Mutating a nanobody against a Wzt C-terminal domain

A phenylalanine on one of the target's strands is the most distinctive residue of this binding site, lying near a proline, two methionines and a neighboring strand of mixed polar and greasy side chains. The target is a Wzt C-terminal domain-containing protein from the Microgenomates group, possibly just one domain of it, and the binder is a 115-residue nanobody. All structures here are computed, and each mutation's effect is inferred from the modelled interface rather than measured.

Target sequence: MKGNAKKVKDEIVKPTLQYLVLCDAVSMPDQRGKVSFIGVFDKFLRLGIIPHFAIAVGWKNGKGNFKFNIKLLDPELNLLFETPEMELPLTHETQAAPAYLSIDGMNFAKPGVYWIEVLLDNESVQSIPLPVEKSI

Starting nanobody: QVQLQESGGGLVQAGGSLRLSCAASGSLTGPYELTWYRQAPGKQREWVATMFSDGAKLYASSVEGRFTLSRDNAKNTVYLQMNSLKPEDTAVYYCNLNLGGKDYWGQGTQVTVSS

Folding the sequences together gives this model.
Amino acid sequence: MKGNAKKVKDEIVKPTLQYLVLCDAVSMPDQRGKVSFIGVFDKFLRLGIIPHFAIAVGWKNGKGNFKFNIKLLDPELNLLFETPEMELPLTHETQAAPAYLSIDGMNFAKPGVYWIEVLLDNESVQSIPLPVEKSI
Amino acid sequence: QVQLQESGGGLVQAGGSLRLSCAASGSLTGPYELTWYRQAPGKQREWVATMFSDGAKLYASSVEGRFTLSRDNAKNTVYLQMNSLKPEDTAVYYCNLNLGGKDYWGQGTQVTVSS
Repeated sequence: MKGNAKKVKDEIVKPTLQYLVLCDAVSMPDQRGKVSFIGVFDKFLRLGIIPHFAIAVGWKNGKGNFKFNIKLLDPELNLLFETPEMELPLTHETQAAPAYLSIDGMNFAKPGVYWIEVLLDNESVQSIPLPVEKSI
Repeated sequence: QVQLQESGGGLVQAGGSLRLSCAASGSLTGPYELTWYRQAPGKQREWVATMFSDGAKLYASSVEGRFTLSRDNAKNTVYLQMNSLKPEDTAVYYCNLNLGGKDYWGQGTQVTVSS
């Protein structure tokens, strides 16, 4: 049988996570289209409610239609939140796909290492530690 | 079982503001997530913002800094304050409530932002 031997398929290329940045804010684009990550940090130095912070992720090197989401886990690996799935349509492998989300009023009630888990099509692609230390 | 009613949509000029409401017919006891989505004609539905029952709030990058969630627990209502509206914000806005693992959807409210 000479089925679809000549059929041209668009190849799906799984993107890679180029960065994950924790920061106080992501700026509006400047006149050249550039953004700034303001107040980059790697841990919290107190317990309790954090009024505002942002998670910035960038995807690169993919082609196809994907979905991603982010989970936050406490030090005992209990789920604190999971974002809805966000669409990630990538038409060219050179396409950069930044996504920023902001978080208001998250309560970090326990000291220890929290985990930011990034999922692509429901598969974990990276886990990022976020230490939360008890203040004096 | 639970019914959701969105309201507050309408026509507004760019730079303007609107406040959407999502009112639940029953008491919101226990863990819940209330999510705003939007869908423009010919596009896929887009996540906008999520309110968790403990008060934490998440925002998509497209609305960060411009949209704000709040709630009135006595009225079982979650609000979406939309400031600095752009033509790109034109869509039907839907609320979704996940309560006890079950999803409830409103019928949507139209937001139209003219340039």

Residues are numbered sequentially along each chain, without an antibody numbering scheme. At the start, the binder's K57, Y59 and S61 form backbone-to-backbone hydrogen bonds with the target's D104, S102 and Y100, like paired strands. The binder's F52 and L58 rest against that phenylalanine, F81. Each variant is made from, and compared with, the best design so far, called the reference. Mutations are always in the binder.

1. What happens when two CDR2 neighbors change together, L58→F and Y59→L? The pair is predicted to weaken binding greatly. In the reference, L58 nestles against the target's F81, T83 and I103, while Y59 bonds through its backbone to the target's S102. The variant has no reliable modelled pose. A ring may crowd position 58, or leucine may replace tyrosine poorly, but the two effects cannot be separated. Both mutations are dropped.

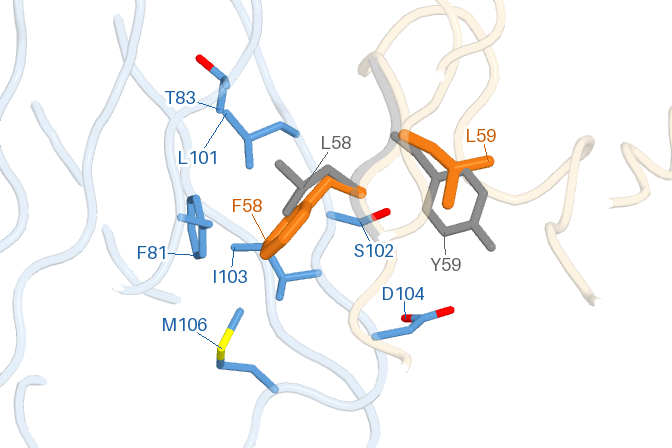
L58→F and Y59→L overlaid on the reference pose near target F81, T83, S102 and I103, with old side chains gray, new ones orange and target residues blue. Only one of the repeated predictions is pictured each time, with dashes for its possible hydrogen bonds; some don't hold up in repeat predictions, and the text doesn't count them.

2. How does T29→S in CDR1 fare? Predicted binding is essentially unchanged. Neither threonine nor serine keeps steady contact with the target, so removing a methyl group here plausibly matters little. The reference keeps T29.

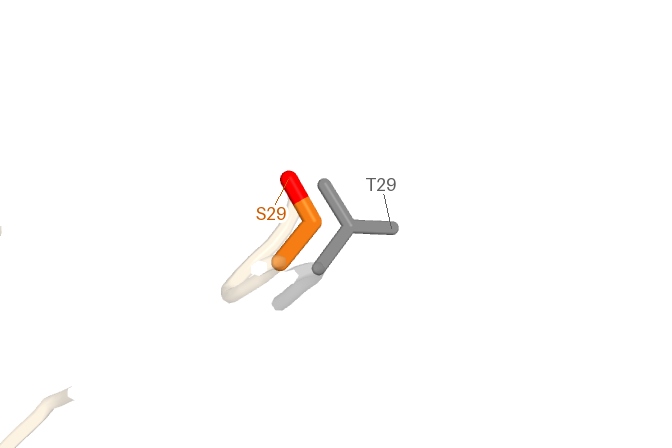
T29→S, with no target residue close enough to draw.

3. What does K57→H do in CDR2? It is computed to be unfavorable. The lysine lies against the target's D104 and shares a backbone hydrogen bond with it, whereas histidine leaves the binder's placement uncertain. A long, positive side chain probably suits this acidic neighbor better than a shorter, mostly neutral ring. K57 stays.

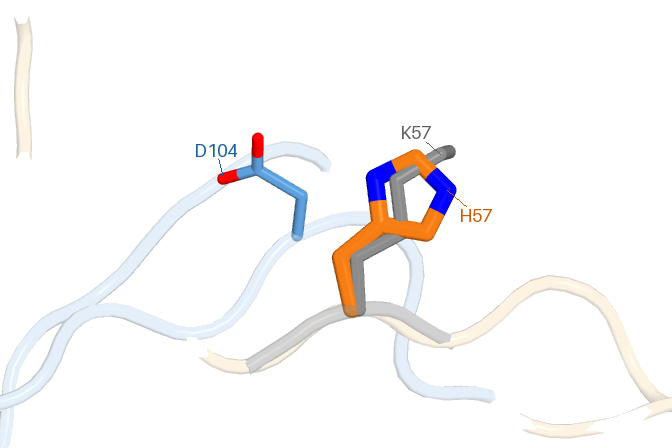
K57→H overlaid on the reference pose beside target D104.

4. What follows from T50→V, also in CDR2? This mutation is predicted to strengthen binding. Threonine only grazes the target's P84, while valine packs against it, although the binder's L58 loses contact with the target's F81. Trading a hydroxyl for a methyl may suit the nonpolar proline ring, at least with the rest of the loop as it stands. This variant becomes the reference.

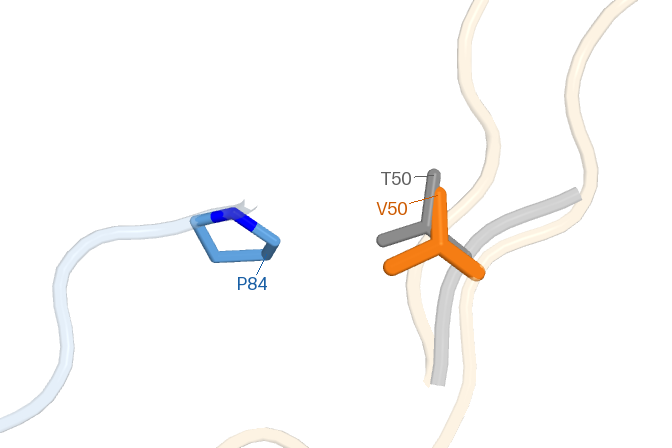
T50→V beside target P84.

5. What is the effect of Y59→F, which removes only a hydroxyl? It is computed to be strongly unfavorable. Y59 leans on the target's D104 and pairs its backbone with S102, but with phenylalanine no dependable pose emerges. The hydroxyl may suit these polar surroundings. Still, phenylalanine could make the same backbone bond, and the contacts do not explain so large an effect. Tyrosine is retained.

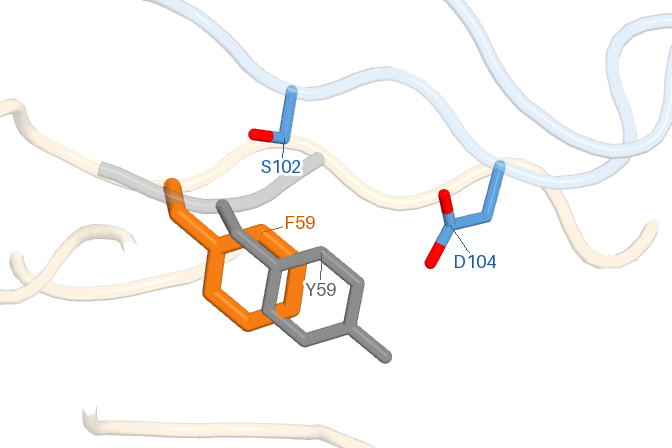
Y59→F near target S102 and D104.

6. How does the design respond to L58→P? Binding is predicted to weaken sharply. In the current reference, L58 fits among the target's T83, L101 and I103, and the proline variant cannot be placed with confidence. Proline lacks leucine's reach and restricts the backbone, which probably disturbs the strand pairing on either side. The mutation is discarded.

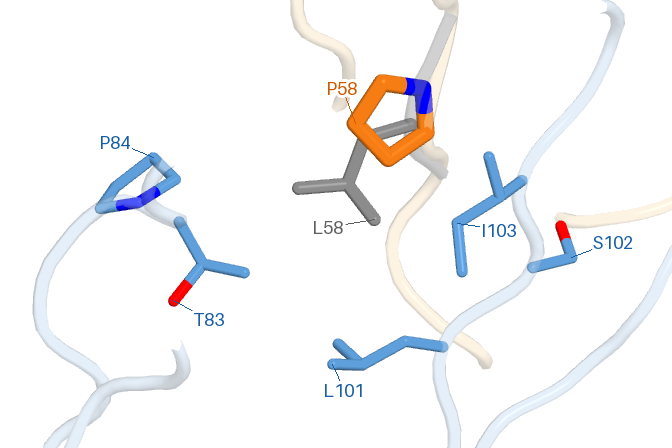
L58→P overlaid on the reference pose near target T83, L101 and I103.

7. What comes of reversing a CDR1 charge with E33→K? The reversal is computed to be highly unfavorable. E33 only brushes the target's E82, yet the lysine variant has no well-defined pose. Simple electrostatics would favor lysine near a glutamate, so this faint contact does not account for the result. E33 remains.

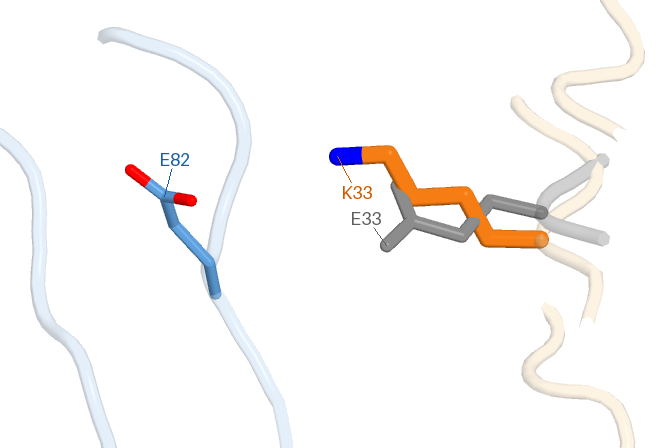
E33→K near target E82.

8. How does Y59→I compare with the reference? It is predicted to weaken binding substantially. Tyrosine's contact with the target's D104 and its backbone bond to S102 give way to an uncertain pose. Isoleucine generally suits strands, so the likelier problem is that a short, nonpolar side chain cannot do what the hydroxyl-bearing ring does. The reference is unchanged.

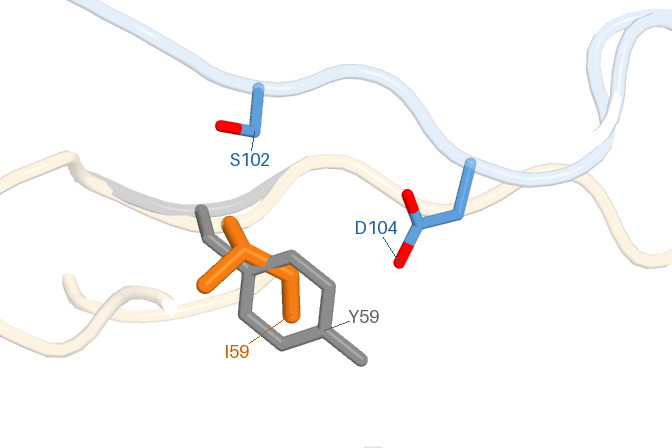
Y59→I near target S102 and D104.

9. What does K57→V bring? The computed effect is very unfavorable. K57 pairs its backbone with the target's D104 in the reference, while the valine variant finds no convincing placement. Like histidine, valine gives up length and a dependable positive charge, which may matter near the aspartate even though the hydrogen bond belongs to the backbone. Lysine is kept.

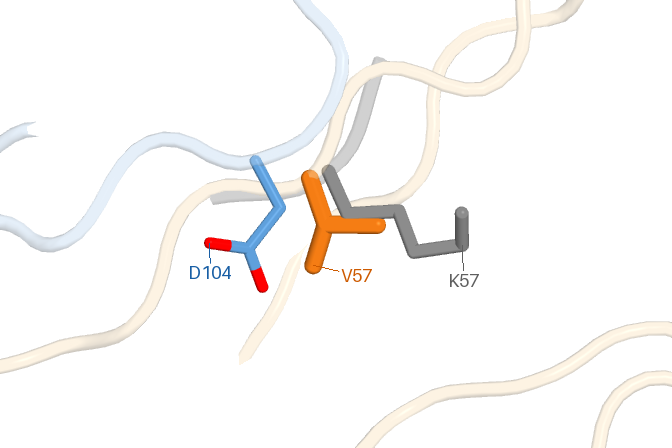
K57→V beside target D104.

10. What happens when D54→N removes a charge from CDR2? The change is computed to be favorable. Aspartate has no lasting contact with the target, but asparagine hydrogen-bonds to the backbone of the target's L80, and the binder's F52 gains contact with the target's E82. An amide can donate a hydrogen bond where a carboxylate cannot, and shedding negative charge may also help near this acidic surface. N54 is carried into the new reference.

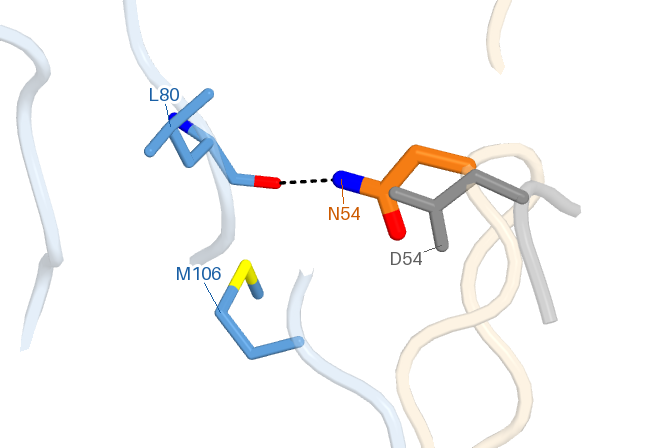
D54→N near target L80 and M106.

11. How do T35→F in CDR1 and G55→T in CDR2 fare together? They are predicted to weaken binding markedly. In the reference, T35 just reaches the target's P84, and G55 skims the target's D104 and G105. With both enlarged, the pose becomes unreliable. Crowding is plausible at either position, but this variant cannot say which. Neither mutation is adopted.

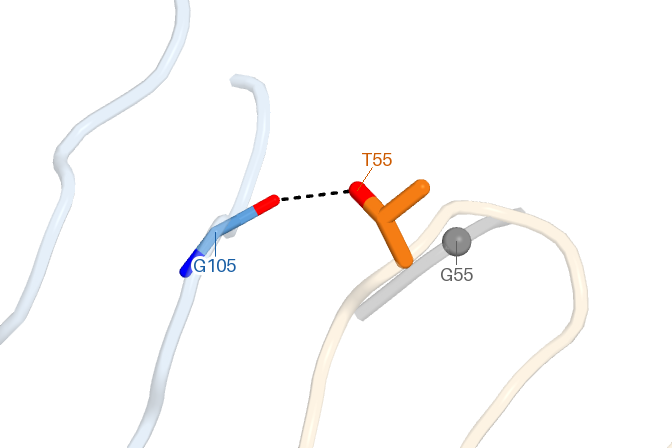
G55→T, one of the two mutations, beside target G105.

12. What does G55→T do alone? It is computed to be unfavorable. Threonine replaces glycine's light contacts with a hydrogen bond to the backbone of the target's G105, but the binder's F52 loses contact with the target's E82. A branched residue may strain a turn that glycine makes easily, outweighing the new bond. The milder loss than in variant 11 suggests that T35→F adds harm there. G55 stays.

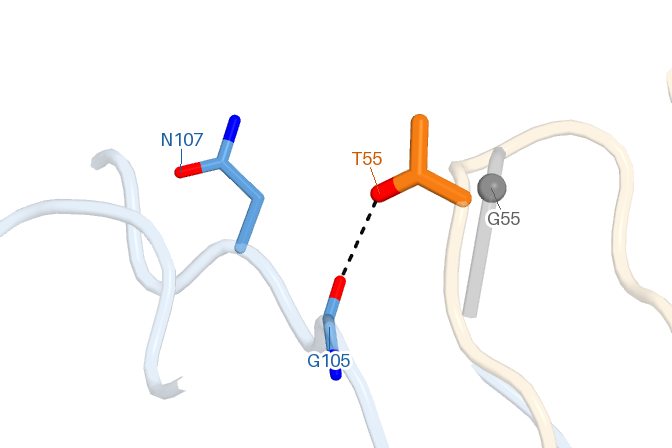
G55→T near target G105 and N107.

13. What is the result of enlarging a CDR2 side chain with A56→L? The mutation is predicted to strengthen binding. Alanine touches only the target's M106, whereas leucine spans M106 and F81, and the binder's Y59 now also packs against the target's S102. Meanwhile, the binder's N54 loses its bond to L80, and F52 its contact with E82. Covering more hydrophobic surface appears to outweigh these losses. The reference now carries V50, N54 and L56.

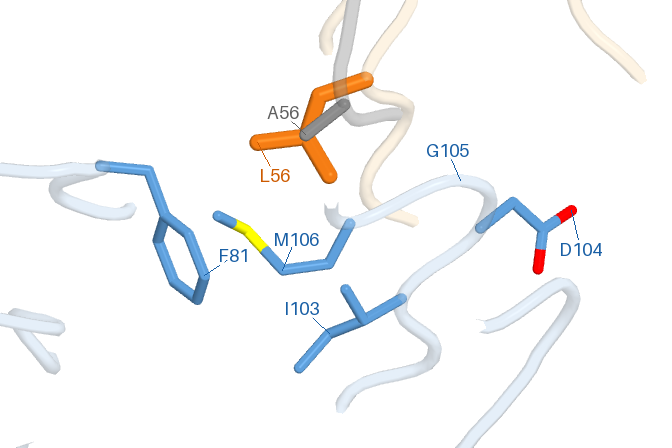
A56→L near target F81, I103 and M106.

14. How does K102→R in CDR3 affect the design? It is computed to be about neutral. Neither side chain at the binder's position 102 engages the target consistently, and both are positive, so the interface has little reason to change. The reference keeps lysine.

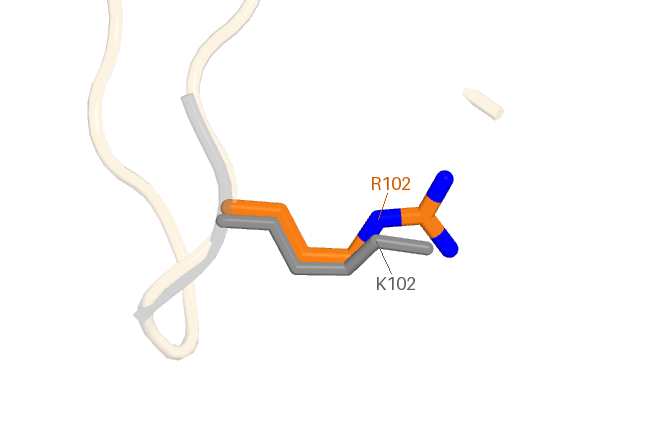
K102→R, with no target residue near enough to show.

15. What follows when F52→G and Y59→G remove both of these CDR2 rings? Binding is predicted to weaken considerably. Position 52 loses its hold on the target's F81. G59 keeps the backbone bond to the target's S102 but no longer packs on S102 or D104, and the binder's S61 gains a hydrogen bond to the backbone of the target's Y100. Backbone pairing apparently cannot make up for the missing side chains, though each mutation's share is unknown. Both rings are retained.

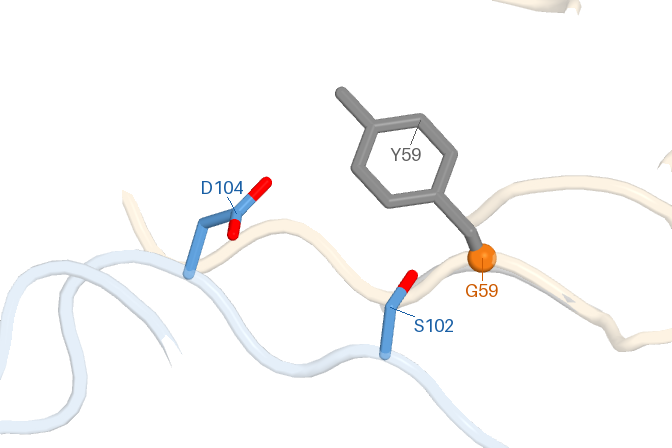
Y59→G, one of the two mutations, near target S102 and D104.

16. How does Y59→I behave now that N54 and L56 are present? It is computed to be unfavorable, though less so than in variant 8. Isoleucine preserves the backbone bond and packing with the target's S102 but loses tyrosine's contact with D104. The intervening mutations may help hold the pose, while the shorter side chain still covers less of the strand. Y59 is kept.

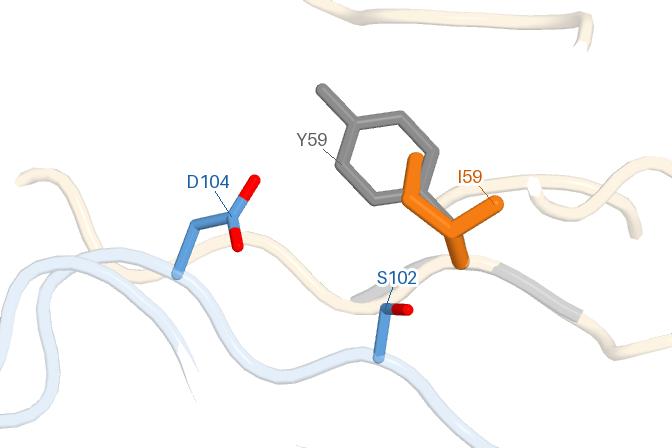
Y59→I beside target S102 and D104.

17. What does introducing a charge with L58→R do? It is predicted to weaken binding severely. Leucine sits among the target's F81, T83 and I103, and the arginine variant has no trustworthy pose. A long, charged side chain is probably hard to bury in this largely nonpolar hollow. The reference stands.

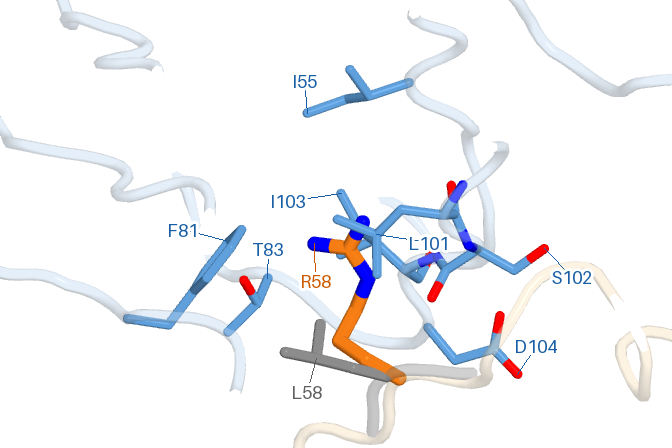
L58→R overlaid on the reference pose near target F81, T83 and I103.

18. What happens when T29→S is combined with V50→T, which restores the original threonine? The combination is computed to be favorable. Position 29 still has no steady target contact, and position 50 goes from packing on the target's P84 to merely grazing it. These contacts do not explain the gain. T29→S is neutral in variant 2, but neither mutation is tested alone on this reference, so neither can take the credit. Valine's earlier advantage may depend on the surrounding sequence. Both mutations are kept.

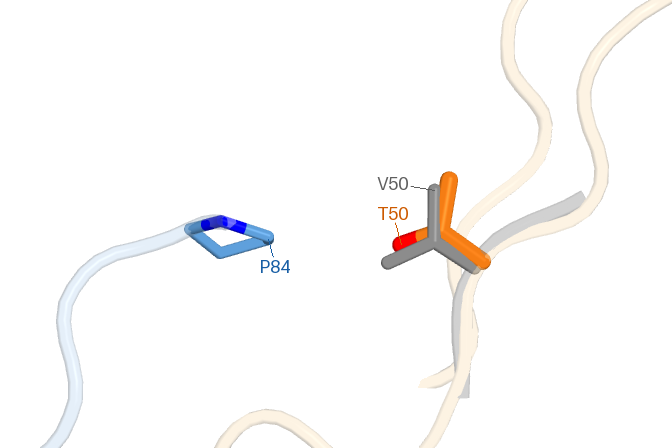
V50→T, one of the two mutations, beside target P84.

Variant 18 is the best design overall. It differs from the start by T29→S, D54→N and A56→L, has a confidently modelled interface, and is predicted to bind much more strongly.

Final nanobody: QVQLQESGGGLVQAGGSLRLSCAASGSLSGPYELTWYRQAPGKQREWVATMFSNGLKLYASSVEGRFTLSRDNAKNTVYLQMNSLKPEDTAVYYCNLNLGGKDYWGQGTQVTVSS

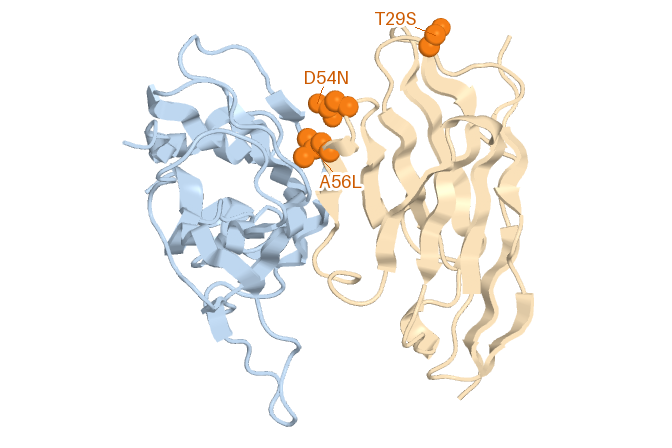
The whole final complex, with the target pale blue, the binder pale orange and side chains that differ from the start as orange spheres.

Against this target, the predictions favor a binder that pairs its backbone at positions 57, 59 and 61 with the target's D104, S102 and Y100, and covers the adjoining hydrophobic patch. Leucine at 56 bridges the target's F81 and M106, leucine at 58 fits among F81, T83 and I103, and F52 also rests on F81. The framework contributes too, although it is not varied here: the binder's W47 covers the target's T83, P84, M86 and L101, Q44 meets E87, and E64 hydrogen-bonds to S102.

The preferred side chains along the paired strand are a long, positive lysine at 57 and tyrosine, hydroxyl included, at 59. The turn favors glycine at 55 and asparagine over aspartate at 54, though asparagine's hydrogen bond does not persist. Position 50 accepts threonine or valine depending on context, and conservative changes at the binder's 29 and 102 matter little alone. The predictions argue against proline or arginine at 58, histidine or valine at 57, nonpolar replacements at 59, threonine at 55, lysine at 33 and, less certainly, a bulky ring at 35.